Q: The target is a bacterial restriction system protein, Mrr-like N-terminal domain-containing protein: MNSKPNRITESKIGIAALRIMASRPSGEATVHRIKKEMPNYVNLTSEDREQSETRPNEEMWEQQVRNLKSHAATEGNIFCEGFADTPRKGVYKITTAGRSHLRGMGY

The starting nanobody, numbered sequentially along its chain, is: EVQLVESGGGLVQAGGSLRLSCAASGRTSSIYAMGWFRQAPGKERTFVARIILDNGNTYYADSVKGRFTISRDNAKNTVYLQMNSLKPEDTAIYYCAARAFIGGLGTTTYWGQGTQVTVSS

In silico complex, binder last:
Amino acid sequence: MNSKPNRITESKIGIAALRIMASRPSGEATVHRIKKEMPNYVNLTSEDREQSETRPNEEMWEQQVRNLKSHAATEGNIFCEGFADTPRKGVYKITTAGRSHLRGMGY
Amino acid sequence: EVQLVESGGGLVQAGGSLRLSCAASGRTSSIYAMGWFRQAPGKERTFVARIILDNGNTYYADSVKGRFTISRDNAKNTVYLQMNSLKPEDTAIYYCAARAFIGGLGTTTYWGQGTQVTVSS
Repeated sequence: MNSKPNRITESKIGIAALRIMASRPSGEATVHRIKKEMPNYVNLTSEDREQSETRPNEEMWEQQVRNLKSHAATEGNIFCEGFADTPRKGVYKITTAGRSHLRGMGY
Repeated sequence: EVQLVESGGGLVQAGGSLRLSCAASGRTSSIYAMGWFRQAPGKERTFVARIILDNGNTYYADSVKGRFTISRDNAKNTVYLQMNSLKPEDTAIYYCAARAFIGGLGTTTYWGQGTQVTVSS
């Protein structure tokens, strides 16, 4: 009951990141662009916008975007699932499997 | 309509090695990733390793990094899990999993029947 019920999950951040990548003609998006566009794809709460404990110039949800890659080996993560790839530093690209997954979710 | 058959499980002393194999058959062209999960008695099934078939990227659970290696053969229908420096906590049923496109929409996971690995101290 007293956990963080009002913070967006990393899973939801991952799906929004896939949608941002898919919106690009190439299927690629920089991490910077993903952060810039993220508020258009998800509802961020006041808890999500609290200052990051480790990065004072970032909000907690921005840390979660960065965590997509650092947690790539976690089951369910868009990279581990094969929905996205990193063709070069700082760039994420949706795969065919990622596009198929979004379609199955209704996007 | 993908069938997965695991082999290579068994009993091994701590510090030893085993190599698991998983052969896929059926509609294998739809498979885009293959991997391994394990389930210890009384516990939930947990992720071990995955290889993405199109680009060769591999992912490992923290508990097995540096000890286990996932790989595939040139035919791309068989994956292996080389397990070195085995510990008693690696004792589990190991399941092969394949992620595949389904016709129309989405993706699904196919599972093998599992192979037992027992590591004695």

A: All structures and effects here come from computer predictions of the interface, not from measurements.

Q: Is Y32N something I'd regret ordering, binding-wise?

A: Probably; predicted binding gets much worse. The nanobody's Y32, in CDR1, rests against target F83 and A97. Asparagine is smaller and more polar, so it likely covers that nonpolar patch poorly, and no reliable binding arrangement emerges.

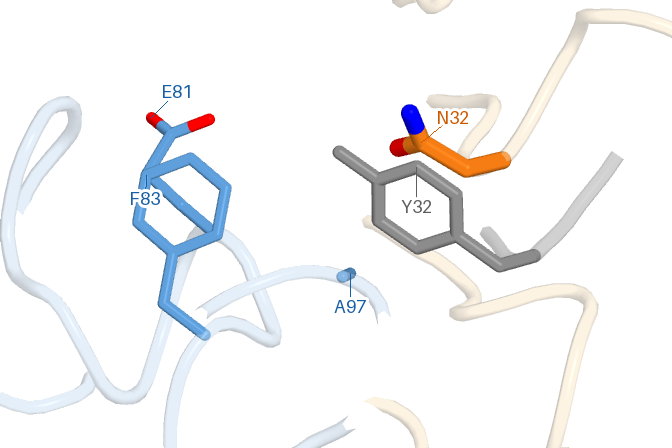
Y32N is shown near target E81, F83 and A97, with the old side chain gray, the new one orange and target residues blue. These views use one predicted model apiece and draw its polar contacts as dashes; the description keeps to bonds found in a majority of the models.

Q: Say whether D54S raises predicted binding.

A: It does. Neither residue at this CDR2 position steadily touches the target. Elsewhere, binder F47 picks up target E75, while binder R50 stops packing against target C80. These shifts don't clearly explain the gain, but D54S joins the parent sequence.

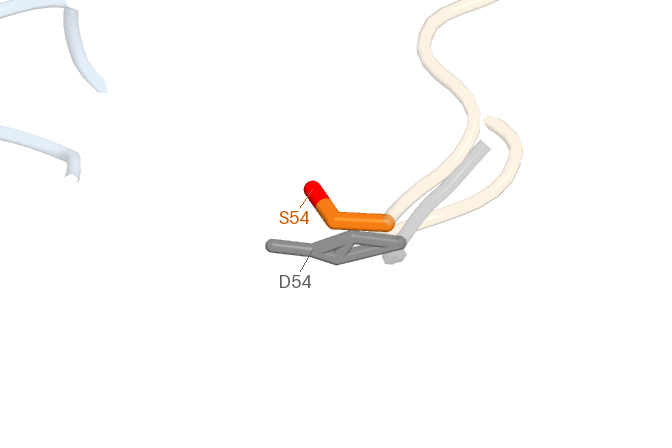
D54S is shown with no target residue close enough to draw.

Q: Gain, loss or no change from R50Y?

A: A large predicted loss. R50, in CDR2, hydrogen-bonds to the backbone of target C80 and forms a salt bridge with target E81. Tyrosine cannot supply that positive charge, which may be why the model finds no convincing fit.

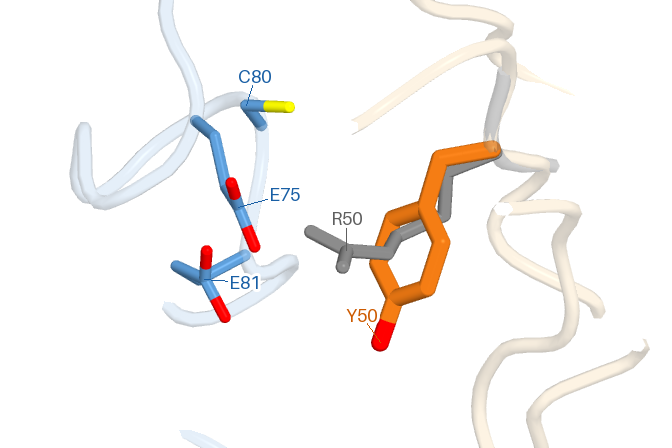
R50Y is laid onto the parent's pose beside target E75, C80 and E81.

Q: Would I regret ordering R50F+F101L?

A: Probably; predicted binding falls sharply, leaving no dependable pose. Phenylalanine can make neither of R50's polar bonds, and leucine replaces a CDR3 ring lying against target T96, A97 and S100. Given R50Y, I suspect position 50, though this pair cannot settle it.

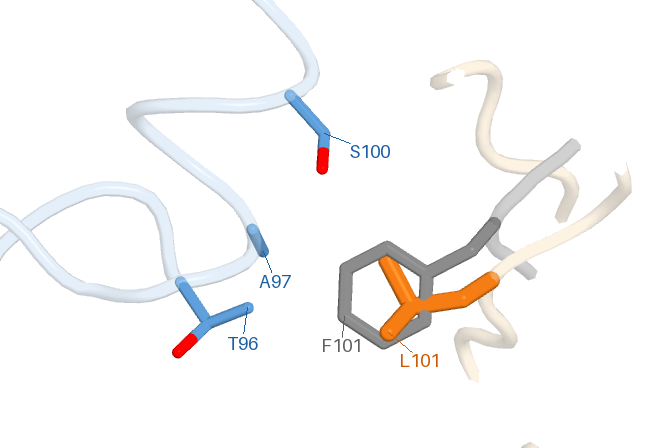
F101L is shown with target T96, A97 and S100.

Q: Say whether Y32E+R99Y raises binding.

A: It doesn't; predicted binding is far lower, and the placement becomes uncertain. Y32E puts a charge where a ring met target F83 and A97, while R99Y removes CDR3's salt bridge to target E81. Either could be responsible.

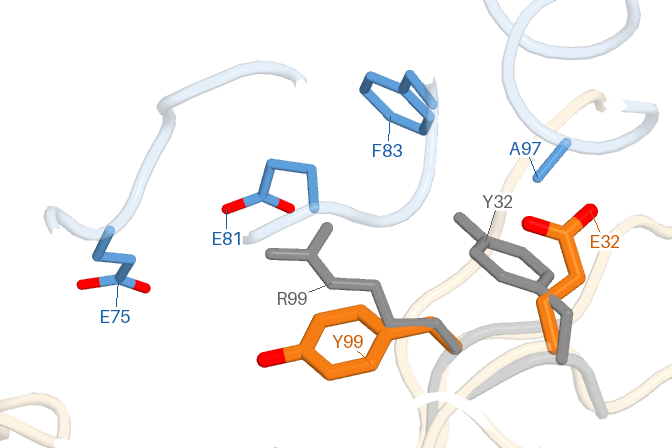
Y32E+R99Y is laid onto the parent's pose near target E75, E81, F83 and A97.

Q: Is F101I a gain, a loss or no change?

A: A predicted gain, so it enters the parent sequence. Isoleucine touches the same target residues: T96, A97 and S100. Binder T107 now reaches target H101 and R50 packs against C80 again, though binder Y59 loses a hydrogen bond to the target's F79 backbone. The smaller side chain may let CDR3 settle better against the helix.

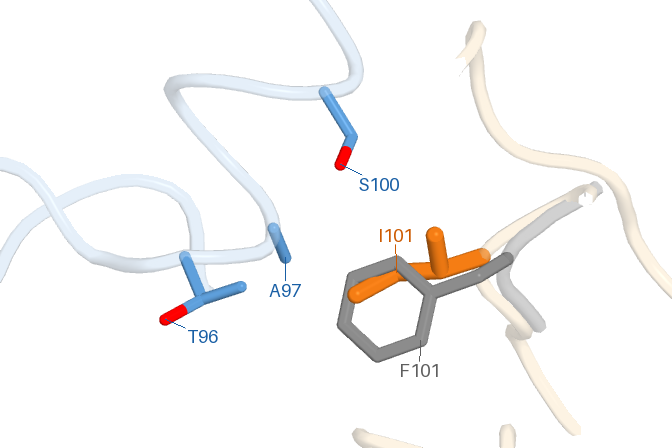
F101I is shown against target T96, A97 and S100.

Q: Is L53W+I101F an order I'd regret?

A: Probably; predicted binding gets worse. Position 53, in CDR2, makes no lasting target contact before or after. The restored phenylalanine keeps isoleucine's partners, and binder G106 gains a backbone hydrogen bond to target S100, but T107 leaves target H101. Undoing F101I plausibly contributes, although the tryptophan's share is unknown.

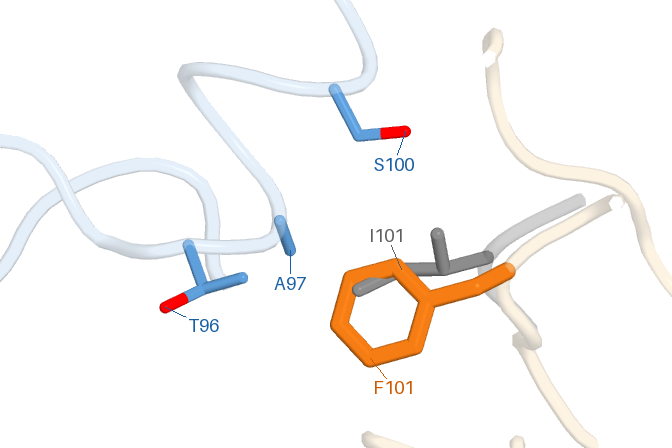
I101F is shown beside target T96, A97 and S100.

Q: Say whether I101L raises binding.

A: It doesn't; predicted binding is about flat. Leucine keeps target A97 but lets go of T96 and S100, so those two contacts seem dispensable here. The parent sequence keeps isoleucine.

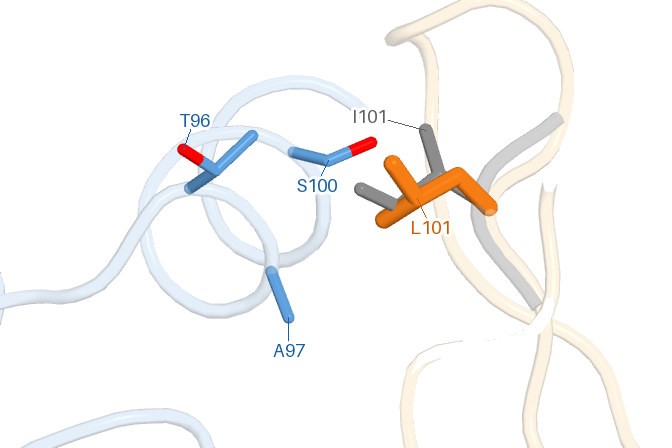
I101L is shown with target T96, A97 and S100.

Q: Gain, loss or no change from R99K+G104D?

A: A predicted gain, and both are carried forward. K99 preserves the salt bridge to target E81 and also packs against it. In CDR3, the binder's G104 made a backbone hydrogen bond to target R103; D104 forms a salt bridge with it instead. R50's packing on C80 drops out. Complementary charges are a plausible explanation, but neither mutation can be credited alone.

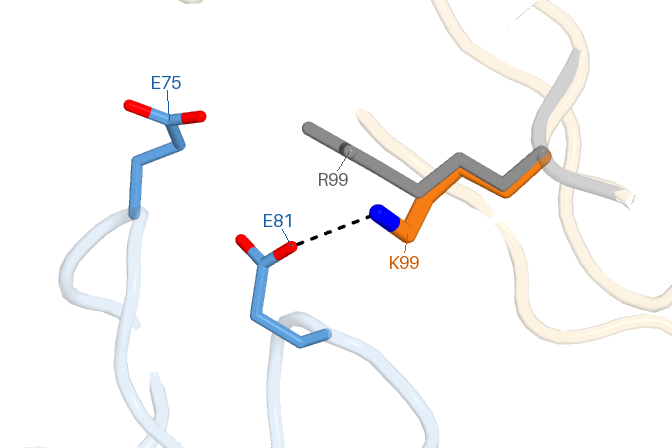
R99K is shown near target E75 and E81.

Q: Would I regret ordering R50K?

A: Probably; predicted binding is much worse. Lysine retains the C80 backbone hydrogen bond and the E81 salt bridge, and even packs against C80. However, binder F47, Y59 and K99 lose their packing on target C80, F79 and E81, respectively. Charge alone seems insufficient; arginine's longer reach and flat tip may organize its neighbors.

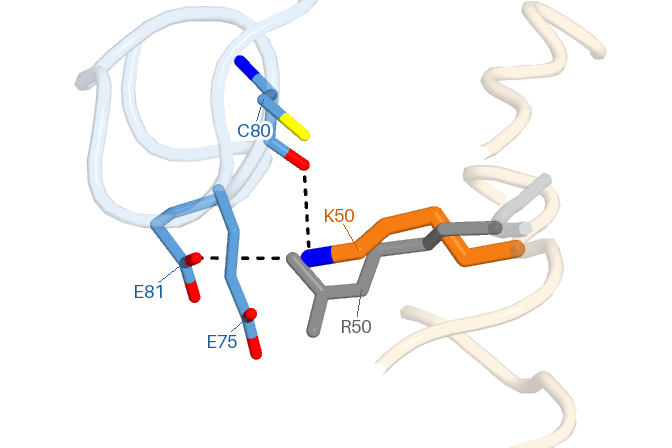
R50K is shown beside target E75, C80 and E81.

Q: Say whether I52Y raises binding.

A: It doesn't; it greatly lowers predicted binding. I52, in CDR2, sits against target G82. Glycine has no side chain, so it allows a close approach to the backbone, where a bulky ring may not fit. The model cannot place this design with confidence.

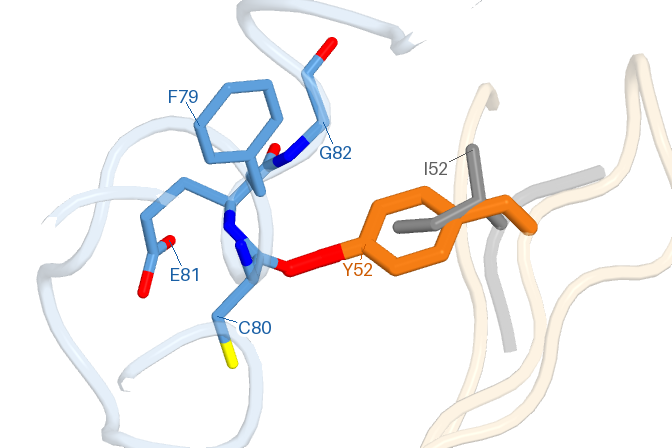
I52Y is shown near target F79, C80, E81 and G82.

Q: Gain, loss or no change from I101Q?

A: Essentially no predicted change, so isoleucine stays. Glutamine still touches target T96 and A97, and exchanges packing on S100 for a hydrogen bond. This partly polar helix surface apparently accepts either chemistry.

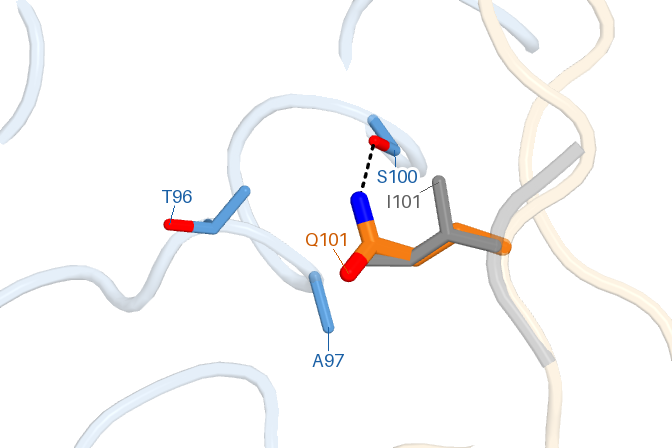
I101Q is shown against target T96, A97 and S100.

Q: Is Y32F+L105V something I'd regret ordering?

A: Not really; predicted binding is about unchanged, and neither is adopted. F32 keeps target F83 and A97 and adds G82, suggesting that the ring matters more than tyrosine's hydroxyl. Binder position 105, in CDR3, only grazes target G104 as leucine or valine.

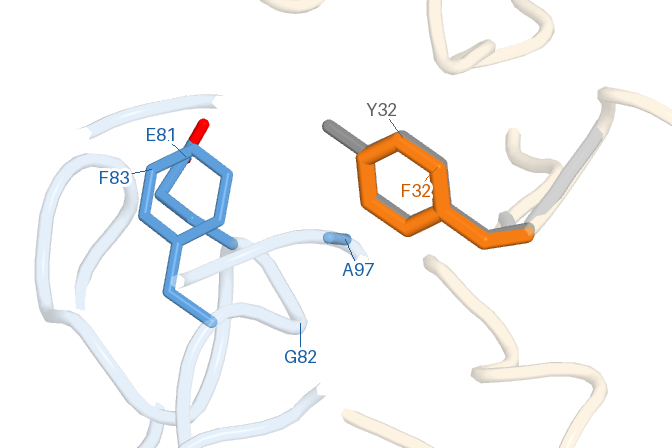
Y32F is shown with target E81, G82, F83 and A97.

Q: Say whether G106D raises binding.

A: It doesn't; predicted binding drops steeply. The binder's G106 brushes target S100, H101 and G104, whereas aspartate brushes only S100. Binder L105 gains a backbone hydrogen bond with target G104, but I101 loses target S100 and T107 loses target H101. A charged side chain probably disturbs how CDR3 lies along this helix.

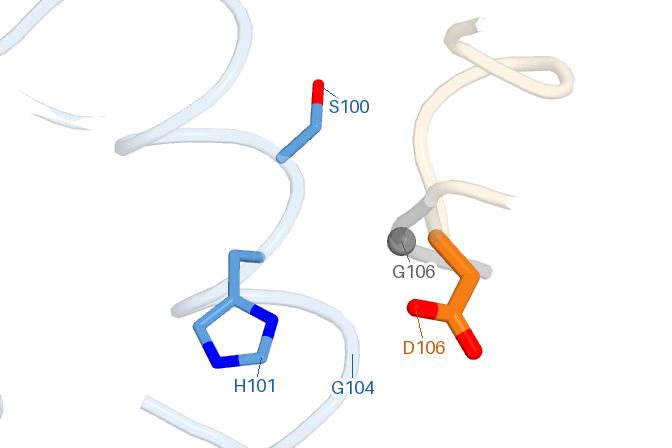
G106D is shown near target S100, H101 and G104.

Q: Gain, loss or no change from R50S?

A: A large predicted loss. Serine hardly reaches target C80, both the backbone hydrogen bond and the E81 salt bridge disappear, and binder F47 also loses C80. It appears too short to do arginine's job.

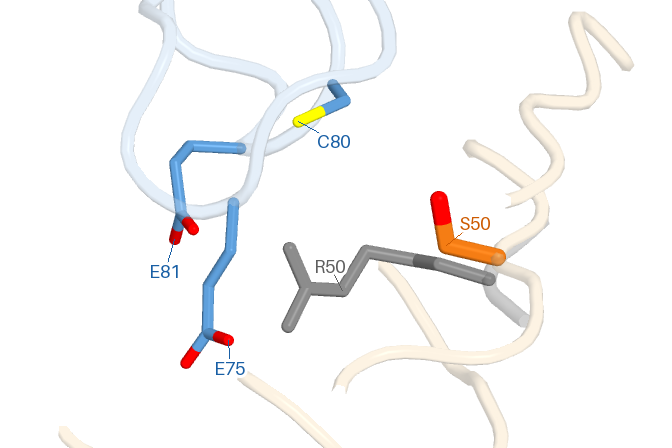
R50S is shown beside target E75, C80 and E81.

Q: Would I regret ordering I52G?

A: Probably; predicted binding gets far worse. The contact with target G82 vanishes along with the side chain, and glycine may also loosen CDR2. Taken with I52Y, this suggests a space suited to a medium-sized side chain.

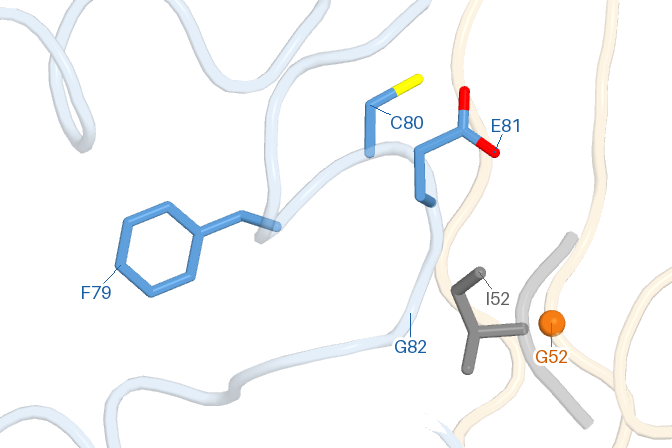
I52G is shown near target F79, C80, E81 and G82.

Q: Which design is best overall?

A: The one carrying D54S+R99K+F101I+G104D, which has a confidently modelled interface and far better predicted binding than the start: EVQLVESGGGLVQAGGSLRLSCAASGRTSSIYAMGWFRQAPGKERTFVARIILSNGNTYYADSVKGRFTISRDNAKNTVYLQMNSLKPEDTAIYYCAAKAIIGDLGTTTYWGQGTQVTVSS

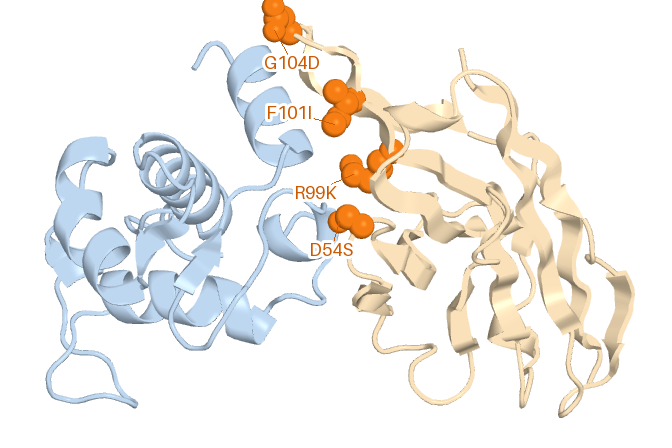
The final complex shows the target in pale blue, the binder in pale orange and the side chains changed from the start as orange spheres.

Q: What does this target want from a binder?

A: The predictions favor arginine at binder position 50, engaging target C80 and E81; tyrosine, phenylalanine, serine and even lysine all fare far worse in the designs that carry them. They also favor an aromatic ring at 32 over target F83 and A97, isoleucine at 52 against target G82, and glycine at 106 beside the helix. Lysine at 99 and aspartate at 104 are favored as a pair, facing target E81 and R103.

Position 101 is more forgiving: isoleucine beats phenylalanine, and leucine or glutamine does about as well as isoleucine. Serine is preferred to aspartate at 54, for reasons that remain unclear. Binder F37, F47, N55, Y59 and T107 also touch the target, but their preferences are untested.

The predictions argue against replacing R50, putting a small polar or acidic residue at 32, making 52 bulky or removing its side chain, and introducing aspartate at 106.